Researcher: An arginine on one helix of the target is ringed by acidic antibody side chains. The target is a TonB C-terminal domain-containing protein from Arenimonas: MIAALLLTLATTAAPTGAAPIALVPPPVEQRQYEAWRESVATEACTPGPVSTPAPTYPSAALRHGDAGRVVLGLFVNRCGDVRDAWVAESSGHADIDRAAVRGARKWKTLPPPDGEATAMLRVPITFQFDPGP

The starting antibody Fv is: VH: EVQLQESGAELVRPGTSVKMSCKAAGYTFTKFDIGWVKQRPGHGLEWIGDIIPLEGLTNYNEKFKGKATLTADTSSSTAYMQLSSLTSEDSALYYCARENEYNPDALEYWGQGTLVTVSA VL: DIVMTQSPASLSASVGETVTITCRASENIYDYLTWYQQKQGKSPQLLVYNADTLAEGVPSRFSGSGSGTQFSLKINSLQPEDFGSYYCQHADDHSMTFGTGTKLEIK

A model of the two together, with the target as the first chain:
Amino acid sequence: MIAALLLTLATTAAPTGAAPIALVPPPVEQRQYEAWRESVATEACTPGPVSTPAPTYPSAALRHGDAGRVVLGLFVNRCGDVRDAWVAESSGHADIDRAAVRGARKWKTLPPPDGEATAMLRVPITFQFDPGP
Amino acid sequence: EVQLQESGAELVRPGTSVKMSCKAAGYTFTKFDIGWVKQRPGHGLEWIGDIIPLEGLTNYNEKFKGKATLTADTSSSTAYMQLSSLTSEDSALYYCARENEYNPDALEYWGQGTLVTVSA
Amino acid sequence: DIVMTQSPASLSASVGETVTITCRASENIYDYLTWYQQKQGKSPQLLVYNADTLAEGVPSRFSGSGSGTQFSLKINSLQPEDFGSYYCQHADDHSMTFGTGTKLEIK
């Protein structure tokens, strides 16, 4: 049985009129978080190629046949390093959502457009189980 | 060099609480989860839980819910575990460990362990 | 919950021998199996993840194999530094389970 993970990268953080509260990371004190974000805008980083390997499909989700689409919010620095990731829209499965966040935090995306120092991205990830022949 | 430095041994009385620390160095603290593992002398390994440092999102072994509380402080790159309502069953060596880069369910870098001894 | 059972519970072997330690999962865990070594008085060390991928810095005399419910760790040409305890491990559904352990003693 072969598990397949489909990754769809959304281009840039589009202002879609979607619920904006889903893009705000919740558990850190807001002022501390905003100060940290400002520090990311000027941090040293090493440019490099895009690397967005698929998150590991959770083995329990594979055994139960759980699948779904999760939308992540990503905060990236000027080199495209993901500095924070959160669930903007849940897949309905906590283990799938967690796997997506854990995977995406290690990504290197395209740099922010137009010389911006940071960007906020929305990235859909589809976890799809293909039971094979 | 990735390093996890745990706090020193604790000798405590039953019914009290203890809080231990795990200071991370040599990597970006917010990129990787920290897991916690219990080992009683001469026994195997038992997973307690893990924490995503920046958001403080935790995942606990059901056996340790209400016993262990995991927190993290990103400004000091330090993870913490508090054990409450201590009994003799809590006497053990406690490790923190960082996940592997390629398999997040594997624990690659380990602290030296914090020995907790609960005695009357 | 998935139960991870190792065998043998203890094993004695001489330097230069080849040994195999096994781990059985109570359910299909695909290749999501990790091996650790713990030398006496030391922290555990990652040896193998994804059933057969050696961790960085692990000598090539170690190899992992298996999938599904049956897994093996093989140590070719045992060295004095290889004695200690060995644990398999699987994590799923916000849970992590270690095997029962195998103590390897060098004669």
């Amino acid at each position: 049985m072969i598990a397949a993970l489909l990754l769809t990268l959304a281009t840039t953080a589009a202002p879609t009129g979607a619920a904006p509260i889903a893009l705000v990371p919740p558990p850190v004190e807001q002022r501390q978080y905003e100060a940290w974000r400002e520090s990311v805008a000027t941090e040293a980083c090493t440019p490099g190629p895009v690397s967005t390997p698929a998150p590991t499909y959770p083995s329990a989700a594979l055994r139960h046949g759980d699948a779904g689409r999760v939308v992540l919010g990503l905060f990236v620095n000027r080199c495209g390093d993901v500095r924070d990731a959160w669930v903007a829209e849940s897949s309905g499965h906590a283990d799938i959502d967690r796997a997506a966040v854990r995977g995406a935090r290690k990504w290197k995306t395209l740099p922010p457009p137009d010389g911006e120092a940071t960007a906020m991205l929305r990235v859909p990830i589809t976890f799809q189980f293909d039971p094979g022949p | 060099e990735v390093q996890l430095q745990e706090s020193g041994a604790e000798l405590v009385r039953p019914g009290t609480s203890v809080k231990m620390s795990c200071k991370a160095a040599g990597y970006t603290f917010t990129k990787f989860d920290i897991g916690w593992v219990k080992q009683r002398p001469g026994h195997g390994l038992e997973w307690i839980g893990d924490i995503i440092p920046l958001e403080g999102l935790t995942n606990y072994n059901e056996k340790f819910k209400g016993k262990a509380t995991l927190t993290a402080d990103t400004s000091s790159s330090t993870a913490y575990m508090q054990l409450s309502s201590l009994t003799s069953e809590d006497s053990a060596l406690y490790y923190c460990a960082r996940e592997n880069e390629y398999n997040p369910d594997a624990l690659e870098y380990w602290g030296q362990g914090t020995l907790v001894t609960v005695s009357a | 919950d998935i139960v991870m059972t190792q065998s043998p519970a203890s094993l004695s072997a001489s330097v230069g021998e080849t040994v195999t330690i096994t781990c059985r999962a109570s359910e299909n865990i695909y290749d999501y199996l990790t091996w650790y070594q713990q030398k006496q008085g030391k922290s555990p060390q990652l040896l193998v993840y994804n059933a057969d991928t050696l961790a960085e810095g692990v000598p090539s005399r170690f190899s992992g194999s298996g999938s599904g419910t049956q897994f093996s760790l093989k140590i070719n040409s045992l060295q004095p530094e290889d004695f200690g305890s060995y644990y398999c491990q699987h994590a799923d559904d916000h849970s992590m389970t270690f095997g029962t352990g195998t103590k390897l003693e060098i004669k």

Modeller: That is Arg102, in a basic patch with Arg98, Arg105 and Lys106. The prefixes H: and L: mark the heavy and light chains, each numbered sequentially; unprefixed residues are the target's. The structures and binding effects, however believable, are computed rather than measured.

Researcher: With the start as the reference, what about H:Ile52→Tyr, H:Leu54→Gly and H:Tyr102→Ser?

Modeller: The mutant is predicted to bind more weakly, with no reliable pose. Glycine cannot reproduce H:Leu54's packing against Trp36 and Asp84, which may matter, though the changes are not separated.

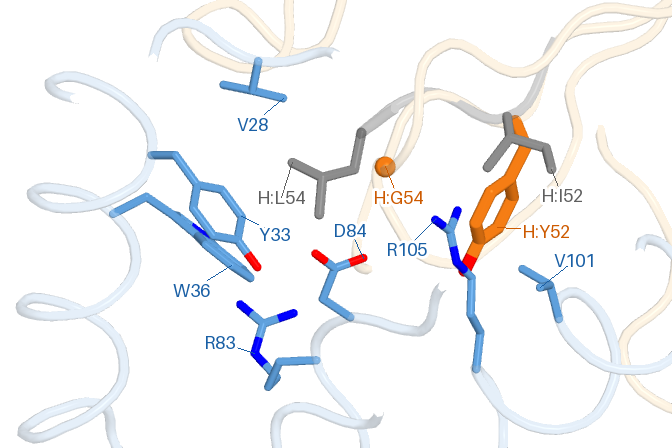
H:Leu54→Gly and H:Ile52→Tyr overlaid on the earlier pose near Trp36, Asp84 and Arg105, with old side chains gray, new ones orange and target residues blue. In every panel, a dashed line is a polar contact in that particular model; only those that persist from model to model count as bonds in the text.

Researcher: And H:Ile52→Met with L:Tyr32→Arg?

Modeller: The predicted effect is positive, making this the reference. In CDR-H2, isoleucine only grazes Arg105, whereas flexible methionine lies against Arg98, Val101 and Arg105. L:Arg32 keeps tyrosine's hydrogen bond to the Tyr57 backbone, with less packing. Either change could be responsible.

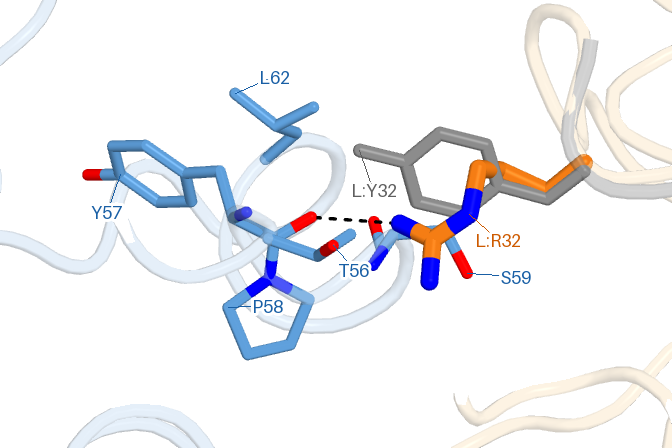
L:Tyr32→Arg beside Thr56, Tyr57 and Ser59.

Researcher: What happens with H:Glu55→Tyr, L:Arg32→Tyr and L:Ser95→Thr?

Modeller: They are predicted to weaken binding greatly, and the pose is uncertain. H:Glu55 sits near the like-charged Asp84 but forms a salt bridge with Arg105, which tyrosine cannot do. That is one possible cause.

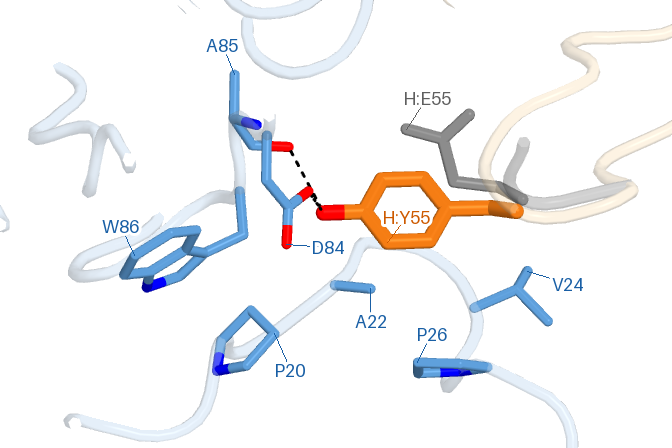
H:Glu55→Tyr with Pro26, Asp84 and Trp86.

Researcher: H:Lys31→Tyr with L:His94→Arg?

Modeller: This mutant is predicted to bind more weakly. The tyrosine packs against Arg83 and its backbone hydrogen-bonds to Arg105, while the arginine just brushes His64. Packing on Thr56 and Arg63 disappears elsewhere, perhaps outweighing those gains.

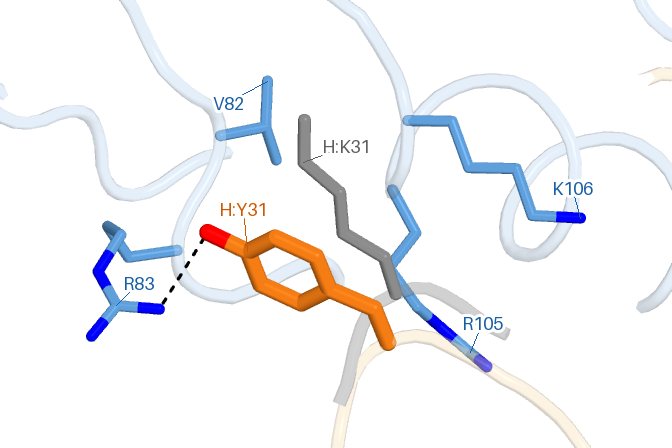
H:Lys31→Tyr near Arg83 and Arg105.

Researcher: How about L:Arg32→Thr and L:His90→Asp?

Modeller: The predicted effect is strongly negative, without a dependable pose. The original residues hydrogen-bond to the Tyr57 backbone and to Ser59, and shorter replacements may not reach them.

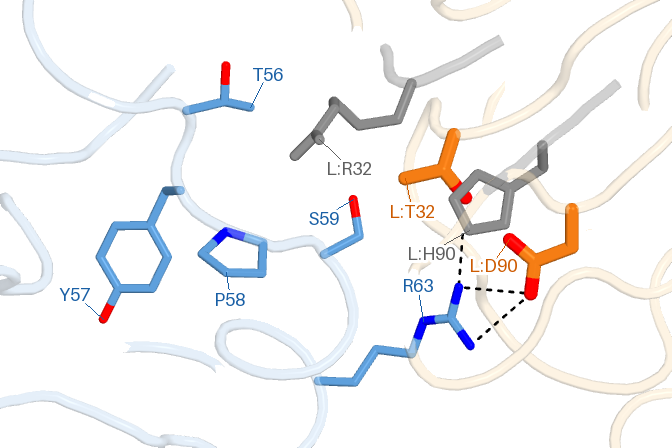
L:Arg32→Thr and L:His90→Asp by Tyr57 and Ser59.

Researcher: And H:Asp50→Glu with H:Glu99→Gln?

Modeller: The pair is predicted to weaken binding sharply, leaving the pose unresolved. H:Asp50 pairs with Arg98, and H:Glu99 with Arg102 and Lys106. Lengthening one acid or neutralizing the other could disrupt this network.

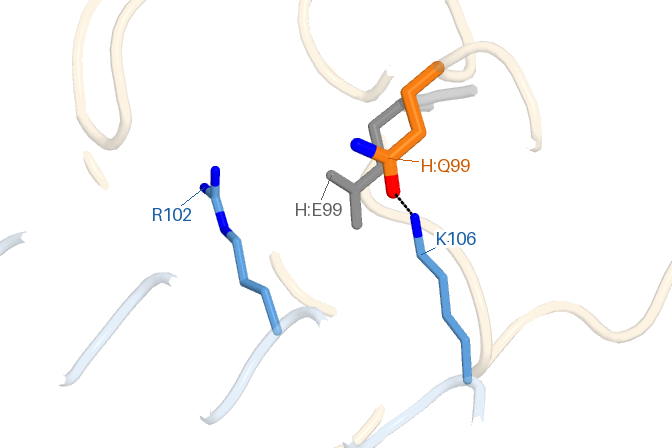
H:Glu99→Gln with Arg102 and Lys106.

Researcher: What does H:Asn59→Tyr do alone?

Modeller: It is predicted to strengthen binding and joins the reference. Asparagine hardly reaches Arg98, but tyrosine packs against it, and aromatic rings generally suit arginine's flat, charged end. Elsewhere, H:Lys31 gains a salt bridge with Asp81, and L:Asp92 loses one with Arg63.

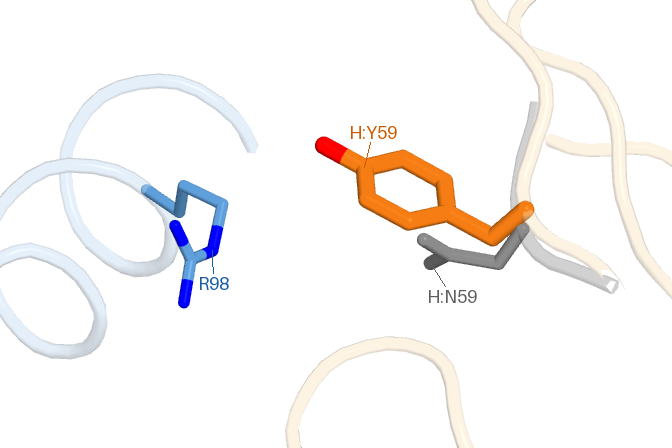
H:Asn59→Tyr beside Arg98, with the old binder overlaid on the new pose.

Researcher: H:Asn103→Ser with L:Arg32→Tyr?

Modeller: Predicted binding is essentially unchanged, so the reference stays. Neither residue at H:103 makes a lasting contact. Tyrosine adds packing along Thr56 to Ser59 and keeps the Tyr57 backbone hydrogen bond, suggesting that either side chain serves at L:32.

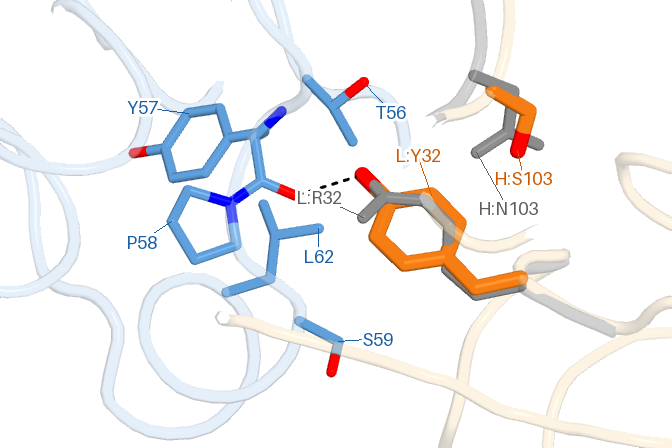
L:Arg32→Tyr and H:Asn103→Ser, shown with Thr56, Tyr57 and Ser59.

Researcher: What about H:Asp33→Met?

Modeller: The mutant is predicted to bind far more weakly, with no trustworthy pose. This CDR-H1 aspartate forms a salt bridge with Arg102. Methionine is neutral, so the missing charge is the likely reason.

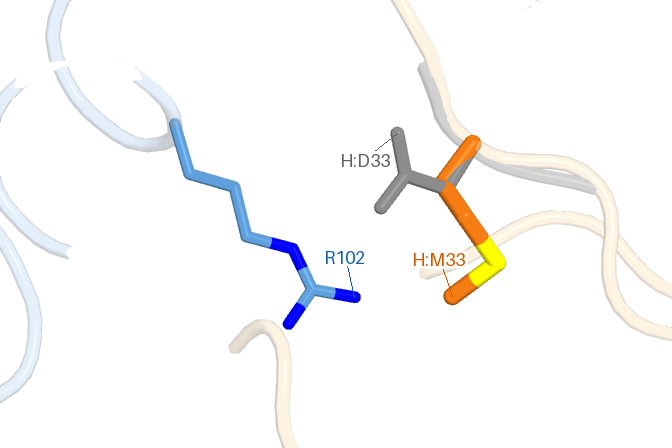
H:Asp33→Met overlaid on the earlier pose beside Arg102.

Researcher: And H:Lys31→Phe?

Modeller: The predicted effect is large and negative, and the pose is doubtful. Phenylalanine cannot replace lysine's salt bridge to Asp81. Tyrosine here was also part of a weaker prediction, before that bridge appeared, so a ring may simply fit poorly.

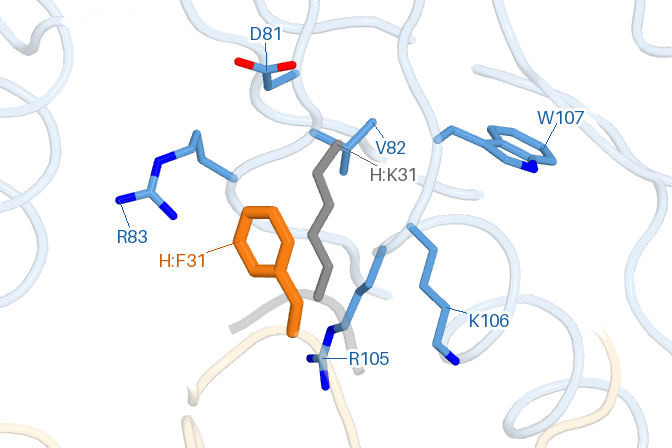
H:Lys31→Phe with Asp81, Arg83 and Lys106.

Researcher: How does L:His94→Ser fare?

Modeller: This mutant is predicted to bind more tightly and becomes the reference. The CDR-L3 histidine rests on Arg102, whereas serine hydrogen-bonds to the Ala60 backbone and nestles against Ala60 and Asp95, probably helped by its small size. H:Lys31 loses its Asp81 bridge, so that bridge seems dispensable.

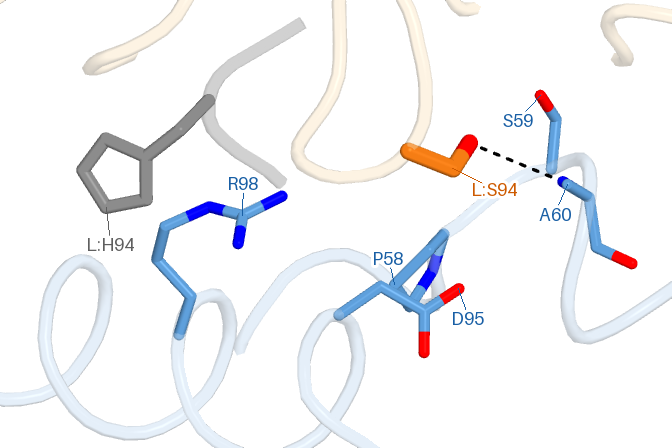
L:His94→Ser near Ala60 and Asp95, with the old binder overlaid on the new pose.

Researcher: H:Asp33→Glu, H:Glu55→Asp and H:Asn103→Ser?

Modeller: Together they are predicted to strengthen binding, and all are carried forward. The longer H:Glu33 bridges Arg105 as well as Arg102. The shorter H:Asp55 gives up Arg105 and remains near Asp84, while H:Ser103 skims Lys106. H:Glu99 loses its Arg102 bridge. Glutamate's reach at H:33 is a plausible explanation, but it is not isolated.

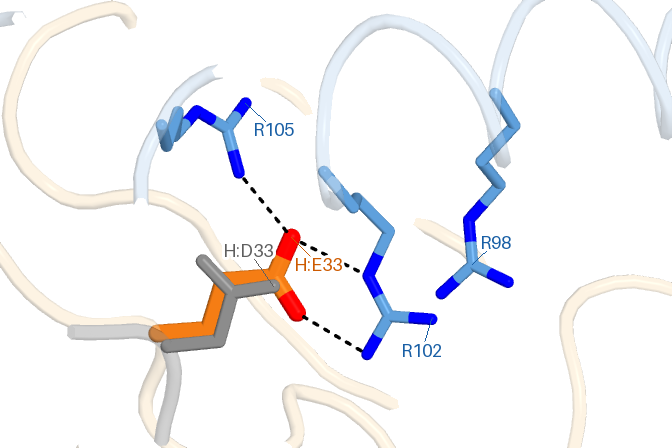
H:Asp33→Glu with Arg98, Arg102 and Arg105.

Researcher: What about L:Tyr30→Phe?

Modeller: The predicted effect is neutral, and tyrosine stays. Both rings pack against Ser59 and Leu62, so the hydroxyl appears to add little.

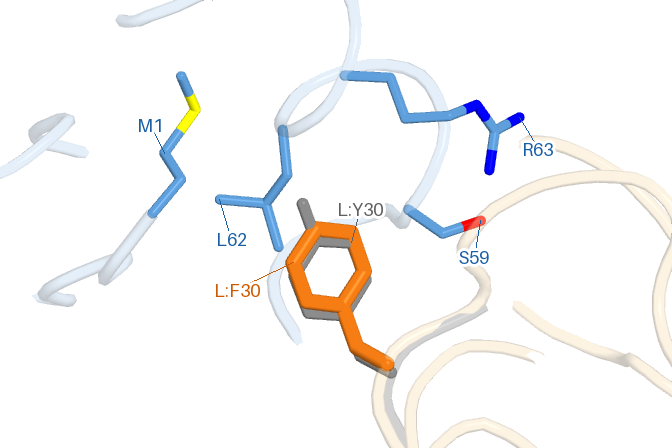
L:Tyr30→Phe beside Ser59 and Leu62.

Researcher: And H:Glu33→Asp, H:Tyr59→Asn and L:Ser94→Glu?

Modeller: The mutant is predicted to bind much more weakly. The pose shifts, and although aspartate still bridges Arg102 and Arg105, asparagine lets go of Arg98. Glutamate loses the Ala60 hydrogen bond and brings a like charge toward Asp95. H:Leu54 also leaves Tyr33 and Trp36. Several losses may be adding up.

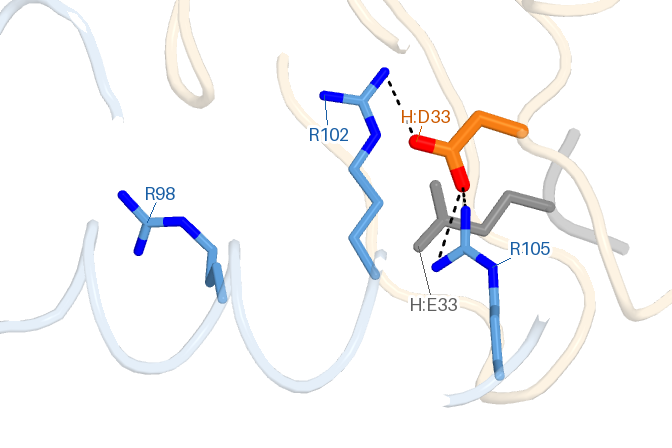
H:Glu33→Asp with Arg98, Arg102 and Arg105.

Researcher: H:Thr30→His with H:Glu101→Asp?

Modeller: The predicted effect is negative. Histidine packs against and hydrogen-bonds to Trp36, which threonine scarcely touches, and H:101 keeps its backbone bond to Lys106. H:Lys31 now approaches the like-charged Arg83, but the contacts offer no clear explanation.

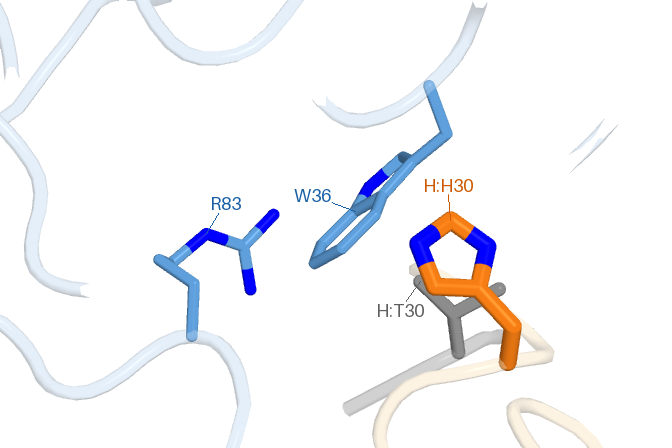
H:Thr30→His near Trp36 and Arg83.

Researcher: Which design is best overall?

Modeller: The reference carrying H:Asp33→Glu, H:Ile52→Met, H:Glu55→Asp, H:Asn59→Tyr, H:Asn103→Ser, L:Tyr32→Arg and L:His94→Ser. It is predicted to bind far more tightly than the start, with a confidently modelled interface: VH: EVQLQESGAELVRPGTSVKMSCKAAGYTFTKFEIGWVKQRPGHGLEWIGDIMPLDGLTYYNEKFKGKATLTADTSSSTAYMQLSSLTSEDSALYYCARENEYSPDALEYWGQGTLVTVSA VL: DIVMTQSPASLSASVGETVTITCRASENIYDRLTWYQQKQGKSPQLLVYNADTLAEGVPSRFSGSGSGTQFSLKINSLQPEDFGSYYCQHADDSSMTFGTGTKLEIK

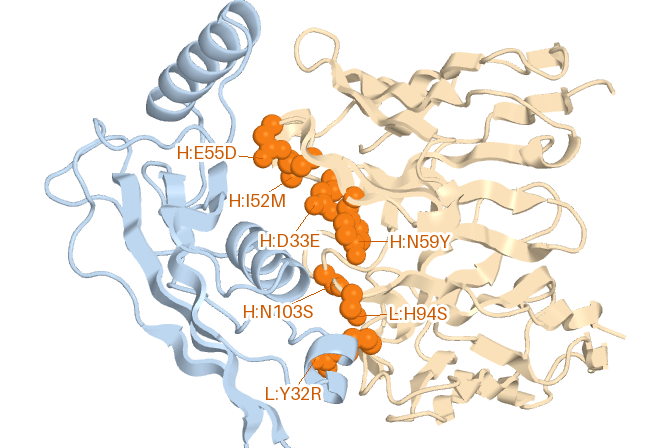
The final complex, with the target pale blue, the binder pale orange and changed side chains as orange spheres.

Researcher: What does this target want from a binder?

Modeller: The predictions favor acids facing the basic helix: H:Glu33, H:Asp50, H:Glu99, H:Asp105 and L:Asp93 pair with Arg98, Arg102, Arg105 and Lys106. Packing surrounds those charges, with H:Tyr59 on Arg98, H:Met52 on Arg105 and H:Leu54 on Tyr33 and Trp36.

Along Thr56 to Arg63, they favor a ring at L:30, hydrogen bonds from L:His90 and from arginine or tyrosine at L:32, and a small serine at L:94.

They argue against replacing the H:33 acid with a hydrophobic residue or putting a ring at H:31. Neutralizing H:55 or H:99, shortening L:32 or L:90, and placing a long charged side chain at L:94 also look risky, though that evidence comes only from combined changes.